Substitutions in a nanobody modelled against the thioesterase PaaI

A glutamate sits in a short loop of the bacterial acyl-coenzyme A thioesterase PaaI, beside strands that mix valine and leucine with lysine and arginine. This report follows a nanobody designed against that protein.

Target sequence: MMASSRANLEFLKRYFARDVFAESCGIELVEASNGTATAVVRIEERHLNGIGIVHGGLLFTLADMAFAAAAHTRGHVSVSVSSTISYIKAGRGKTLLAKAREIARNRRLATYAVDLVDETGEVIAAFQGLAYVKNDPLPDLGE

Starting nanobody: QVQLQESGGGLVQAGGSLRLSCAASGNTSPLFLMGWYRQAPGKEREFVAAILRDLEEYYADSVKGRFTISRDNAKNTVYLQMNSLKPEDTAVYYCASTTFTYWGQGTQVTVSS

Here is the predicted structure of the unmutated complex.
């Protein structure tokens, strides 16, 4: 049997460890199953923009990781086609989270909504992503 | 399908203590983020405290030093120890989880002067 037909959190953490950019940002996956995923980052000075609030690029990358992980929980290689983020409030929390959920899918396309919140539940940004689902199953990464 | 059940509320005199509990059910592993909010009559719901699965704690400034959040991942339960209670702490206290997708029904805390 191929590796699990559904990818779990531990597999996806290993799979996405190759994303050196997200790793360098300090982004971690903390939940992933059945078309959902949560990514987290603890905010440090290096994450702030020139006026001292959380950098919009960091927020995008955090949401993109959650989006990618959620898409891959279904067991096939998926790639981003389009993503949009709306920045709603200045990020002031010490821990930011992105929670992705699958809105809809068909054989080739899957769409996701991602809410970005701080540790108090305050919504910072909203993200929507469209993924192209390839026929390739997720690879076997071994033990 | 996760359900949250608060308990431990009640009436207490100022300076007293209460311990709230929130039991989660319907999940097979500990939820990543759990927290407490409160709402006093005529006011908006406000953040009180949150705790991550790895036990990192966060507090609103108004309760820091008086309240302690903790969790027992094996029992799927989060606690709020409330010390040095003030009449201003009077509110319905709500438990919430997983980026606040799941909410409990609330438990009343009343602090008399």
């Amino acid at each position: 049997m191929m590796a699990s037909s559904r990818a779990n959190l531990e597999f996806l953490k290993r799979y996405f460890a190759r994303d050196v950019f997200a790793e360098s940002c300090g982004i971690e996956l903390v939940e992933a199953s059945n078309g959902t995923a949560t990514a987290v980052v603890r905010i440090e000075e290096r994450h702030l923009n020139g006026i001292g609030i959380v950098h919009g690029g960091l927020l995008f990358t955090l949401a993109d990781m959650a989006f990618a992980a959620a898409a891959h929980t279904r067991g096939h290689v998926s790639v981003s086609v389009s993503s949009t983020i709306s920045y709603i409030k200045a990020g002031r929390g010490k821990t930011l989270l992105a929670k992705a959920r699958e809105i809809a899918r068909n054989r080739r396309l899957a769409t996701y909504a991602v809410d970005l919140v701080d540790e108090t539940g305050e919504v910072i940004a909203a993200f929507q992503g469209l993924a192209y689902v390839k026929n390739d199953p997720l690879p076997d990464l071994g033990e | 399908q996760v359900q949250l059940q608060e308990s431990g509320g009640g009436l207490v005199q100022a300076g007293g203590s209460l311990r709230l509990s929130c039991a989660a059910s319907g999940n097979t592993s500990p939820l990543f983020l759990m927290g407490w909010y409160r709402q006093a009559p005529g006011k908006e719901r406000e953040f009180v405290a949150a705790i991550l699965r790895d036990l990192e704690e966060y507090y609103a400034d108004s309760v820091k030093g008086r309240f302690t959040i903790s969790r027992d991942n094996a029992k799927n339960t989060v606690y709020l120890q409330m010390n040095s209670l003030k009449p201003e702490d009077t509110a319905v206290y709500y438990c919430a989880s997983t980026t606040f997708t799941y909410w409990g029904q609330g438990t009343q805390v009343t602090v008399s002067s």

All structures were models, and computation alone decided whether a substitution strengthened, weakened or maintained binding. Residues are numbered sequentially along each chain, without an antibody numbering scheme. Each mutant was made from, and compared with, the best design so far, called the reference. The starting nanobody, which had no reliably modelled binding position, was the first reference.

With A50M and E56R in CDR2, predicted affinity fell. The pair added bulk and reversed a charge, but neither design docked convincingly, so no contact could explain the drop.

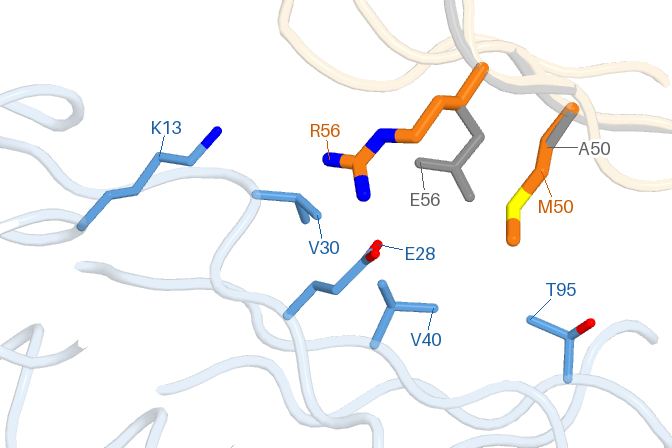
A50M and E56R near target E28, V30 and V40, with the old binder overlaid on the new pose, old side chains gray, new ones orange and target residues blue. Here and below, any dashes link polar atoms that lie close in one sampled model; some don't hold up in repeat predictions, and the text doesn't count them.

R53N and D54V, also in CDR2, were expected to hurt. They replaced two charged side chains with an amide and a small hydrophobic group, and the placement remained uncertain.

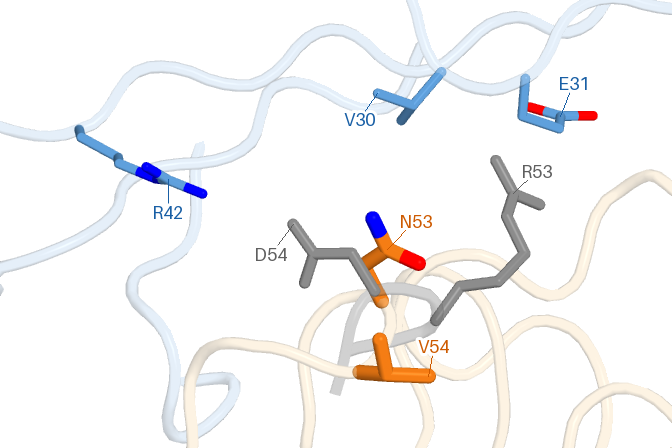
R53N and D54V with target V30, E31 and R42.

L31F and F32L in CDR1 lowered predicted affinity. Moving the aromatic ring back one position kept the loop hydrophobic but produced no dependable interface to interpret.

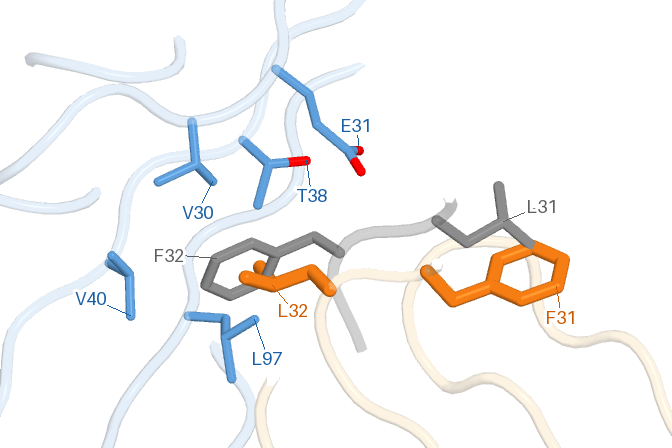
L31F and F32L with target V30, T38, V40 and L97.

For Y58H in CDR2 with T99D in CDR3, predicted affinity again fell. A smaller ring and an added acid left the nanobody without a settled position.

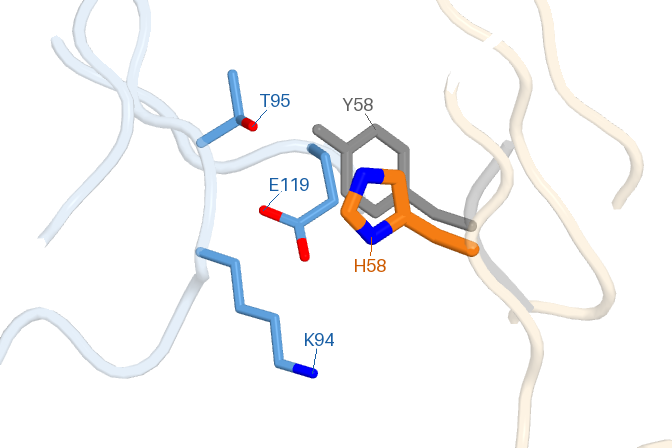
Y58H with target K94, T95 and E119.

F32Q in CDR1 and R53T in CDR2 were expected to hurt. Neutral polar groups replaced a ring and a positive charge, and the model was too uncertain to show why this mattered.

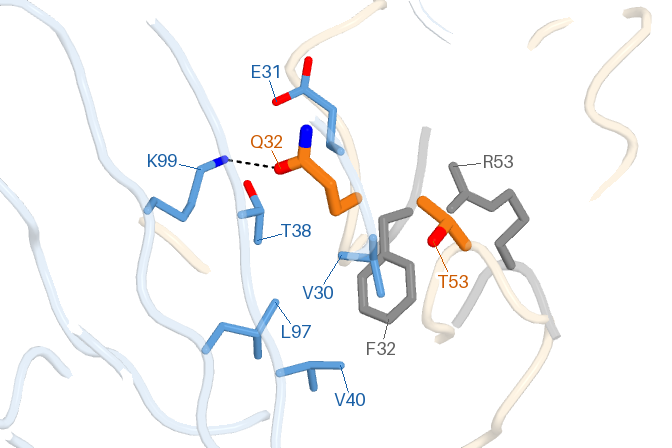
F32Q and R53T with target V30, E31, V40 and L97.

Combining L33R in CDR1 with Y58S in CDR2 reduced predicted affinity. One site gained a charge and the other lost a ring, with no trustworthy contacts before or after. The starting nanobody remained the reference.

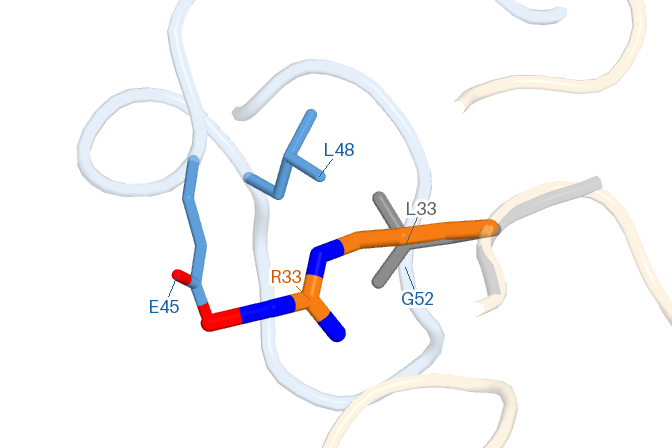
L33R with target E45, L48 and G52, the old binder overlaid on the new pose.

With E57T and Y58S in CDR2, predicted affinity rose. A defined interface appeared, in which binder S58 packed against target E119 and hydrogen-bonded to it, while binder T57 grazed target K94. A small hydroxyl side chain suits close approach to a carboxylate, and removing E57 may have eased repulsion from that acidic loop. Y58S had also been in the preceding mutant, so its value apparently depended on the accompanying substitution. This mutant became the reference.

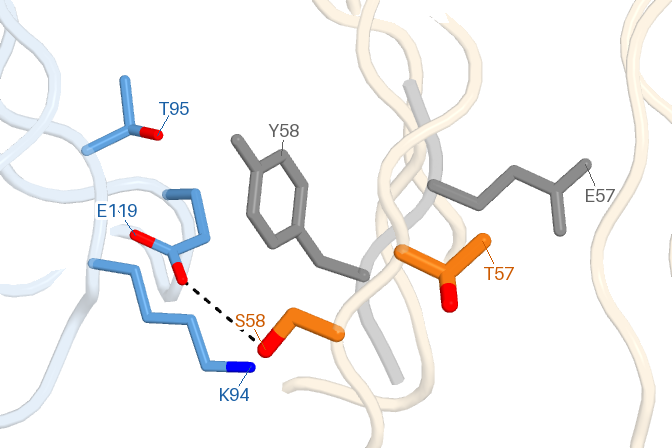
E57T and Y58S with target K94, T95 and E119.

F32T in CDR1 and E56I in CDR2 were expected to hurt badly. In the reference, F32 lay against target V30, V40 and T95, and E56 formed a salt bridge with target R42. The mutant lacked both the ring and the charge and no longer docked reliably; either loss could have been responsible.

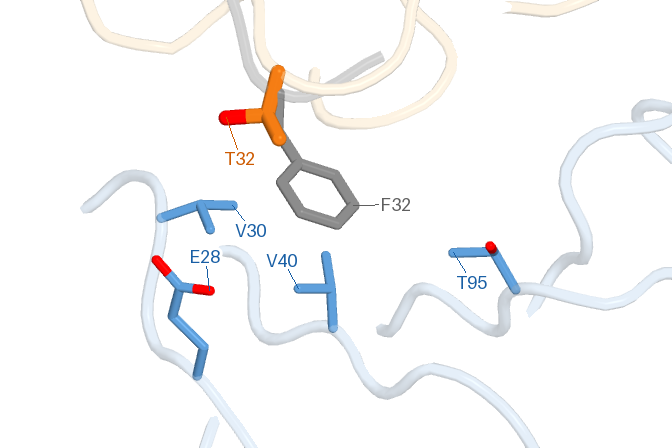
F32T with target E28, V30, V40 and T95, the mutant overlaid on the earlier pose.

After F32R in CDR1 and R53P in CDR2, predicted affinity fell sharply. Binder R53 had formed a salt bridge with target E28, and the mutant had no credible pose. Arginine probably suited the valine patch under position 32 poorly, while proline may have strained CDR2.

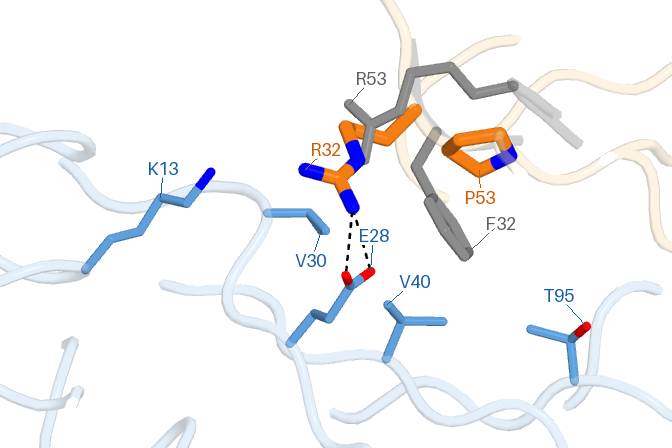
F32R and R53P with target E28, V30, V40 and T95.

F32Y in CDR1 and D54N in CDR2 were expected to help. Binder Y32 kept the packing on target V30 and V40 and reached L97 in place of T95, consistent with a flat ring suiting these nonpolar side chains. Binder N54 only brushed target R42, giving up the salt bridge of D54. That bridge was therefore dispensable in this combination, although the source of the gain was not isolated. Both substitutions entered the reference.

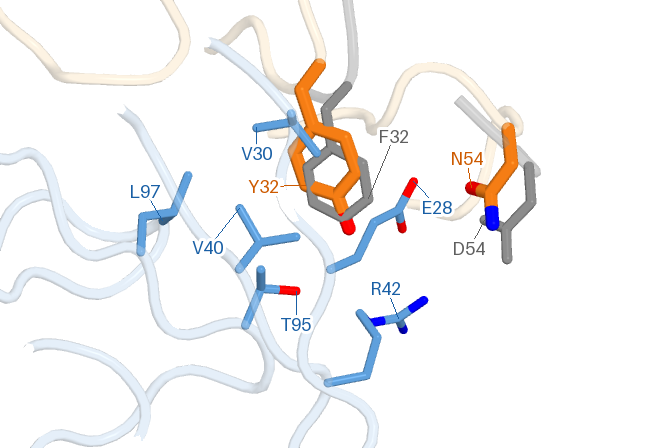
F32Y and D54N with target V30, V40, R42, T95 and L97.

L33Y in CDR1 with S58Q in CDR2 caused a large fall in predicted affinity. Binder L33 and S58 had both rested against target E119, with S58 supplying a hydrogen bond. Larger side chains may have crowded the glutamate, and the mutant could not be placed with confidence.

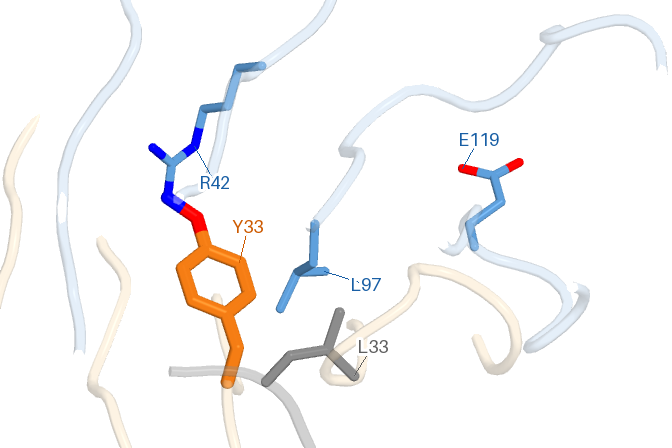
L33Y with target R42, L97 and E119.

L33I in CDR1 and T101R in CDR3 were expected to hurt considerably. The reference had L33 against target E119 and T101 hydrogen-bonded to target K99, whereas the mutant had no stable placement. Arginine may have repelled the lysine, or the different branching of isoleucine may have spoiled the packing.

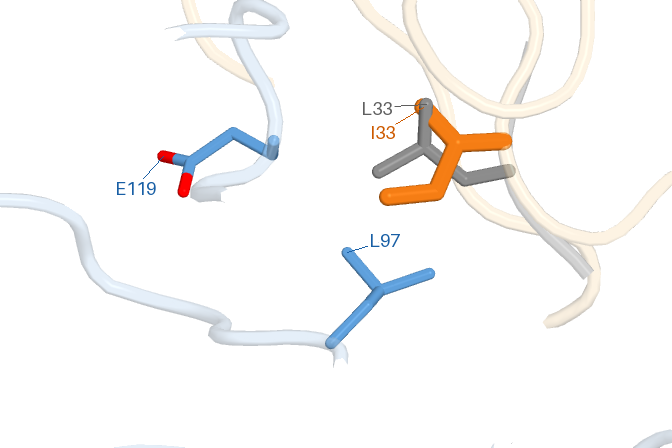
L33I with target L97 and E119.

With Y32W in CDR1 and A50L in CDR2, predicted affinity dropped steeply. Binder Y32 had covered target V30, V40 and L97, and A50 had touched target E119. Both replacements were hydrophobic but larger, so the loss of a defined pose suggested too little room at one or both sites.

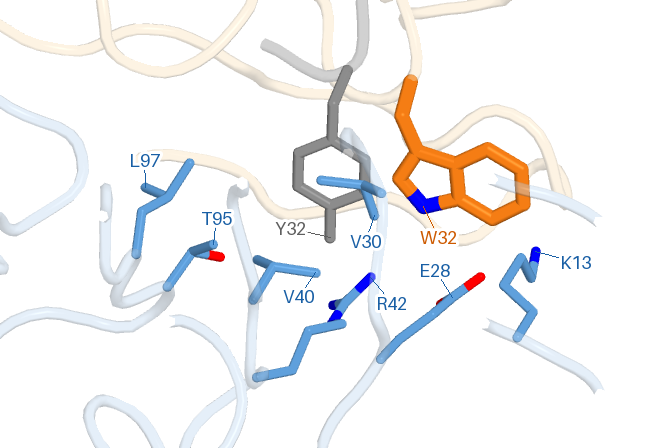
Y32W with target V30, V40, R42 and L97.

S58D in CDR2 and T101S in CDR3 were expected to hurt severely. The nanobody shifted to a different pose, losing the hydrogen bonds from its position 58 to target E119 and from 101 to target K99. Binder D58 instead packed against target Y132, K134 and N135, hydrogen-bonding to Y132 and the N135 backbone, but lay near the like charge of D136. Binder S101 made no consistent contact. Repulsion between the new aspartate and E119 plausibly disfavored the earlier arrangement.

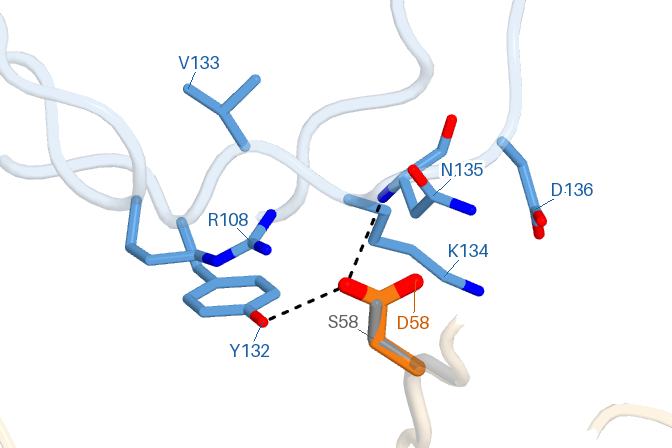
S58D with target Y132, K134, N135 and D136, the old binder overlaid on the new pose.

For R53I in CDR2 with T101D in CDR3, predicted affinity rose. Binder D101 formed a salt bridge with target K99, replacing the threonine's hydrogen bond with a complementary charge. Binder R53 had by now only skimmed target E28 and V30, and I53 made no lasting contact. The salt bridge was the likelier explanation, though neither substitution was tested alone. Both were kept.

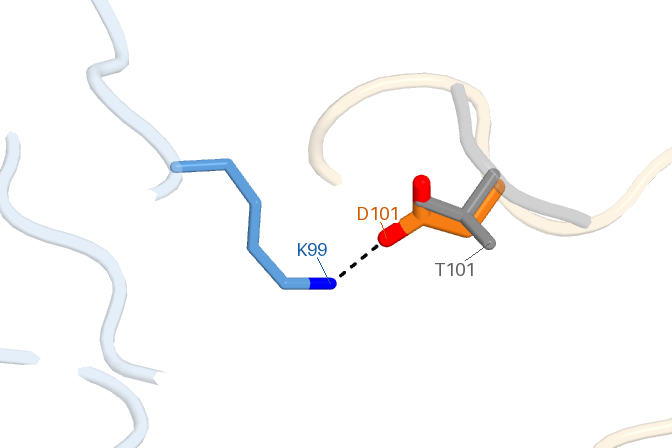
T101D with target K99.

This mutant was the best design overall, carrying F32Y, R53I, D54N, E57T, Y58S and T101D. Its predicted affinity was far above that of the start, and its interface was modelled with moderate confidence.

Final nanobody: QVQLQESGGGLVQAGGSLRLSCAASGNTSPLYLMGWYRQAPGKEREFVAAILINLETSYADSVKGRFTISRDNAKNTVYLQMNSLKPEDTAVYYCASTTFDYWGQGTQVTVSS

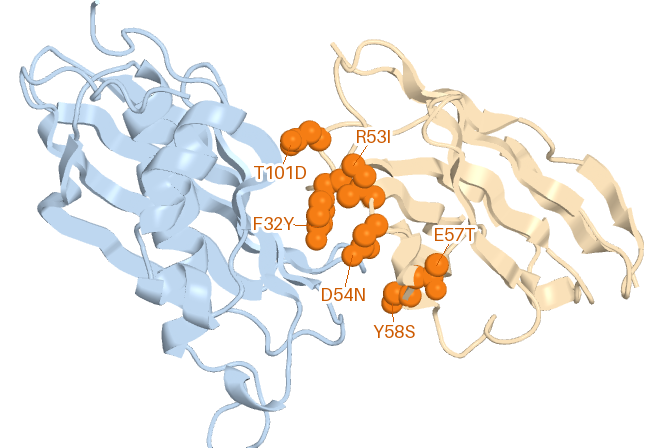
The final complex, with the target pale blue, the binder pale orange and side chains that differ from the start as orange spheres.

The predictions favored a binder that closely surrounds the target loop at E119. Binder L33, F47, A50, S58 and F100 packed against this glutamate, with S58 hydrogen-bonding to it and Y37 to its backbone. Framework residues Y37 and F47 also covered target T120, and F100 reached V117 and G121. Nearby, binder L52 lay against target R42, T99 against L97 and K99, and the T57 backbone hydrogen-bonded to K94. Of these positions, 37, 47, 52 and 100 were never varied.

The favored side chains were a small, neutral hydroxyl at binder position 58, leucine at 33, alanine at 50, and tyrosine or phenylalanine at 32 over target V30 and V40. Acids at binder positions 56 and 101 complemented target R42 and K99, whereas 53 and 54 did not need their charges. With the caveat that every substitution was tested in a pair, the predictions favored avoiding added bulk or negative charge beside E119, positive charge facing K99, loss of the acid facing R42, and either tryptophan or a nonaromatic residue at position 32.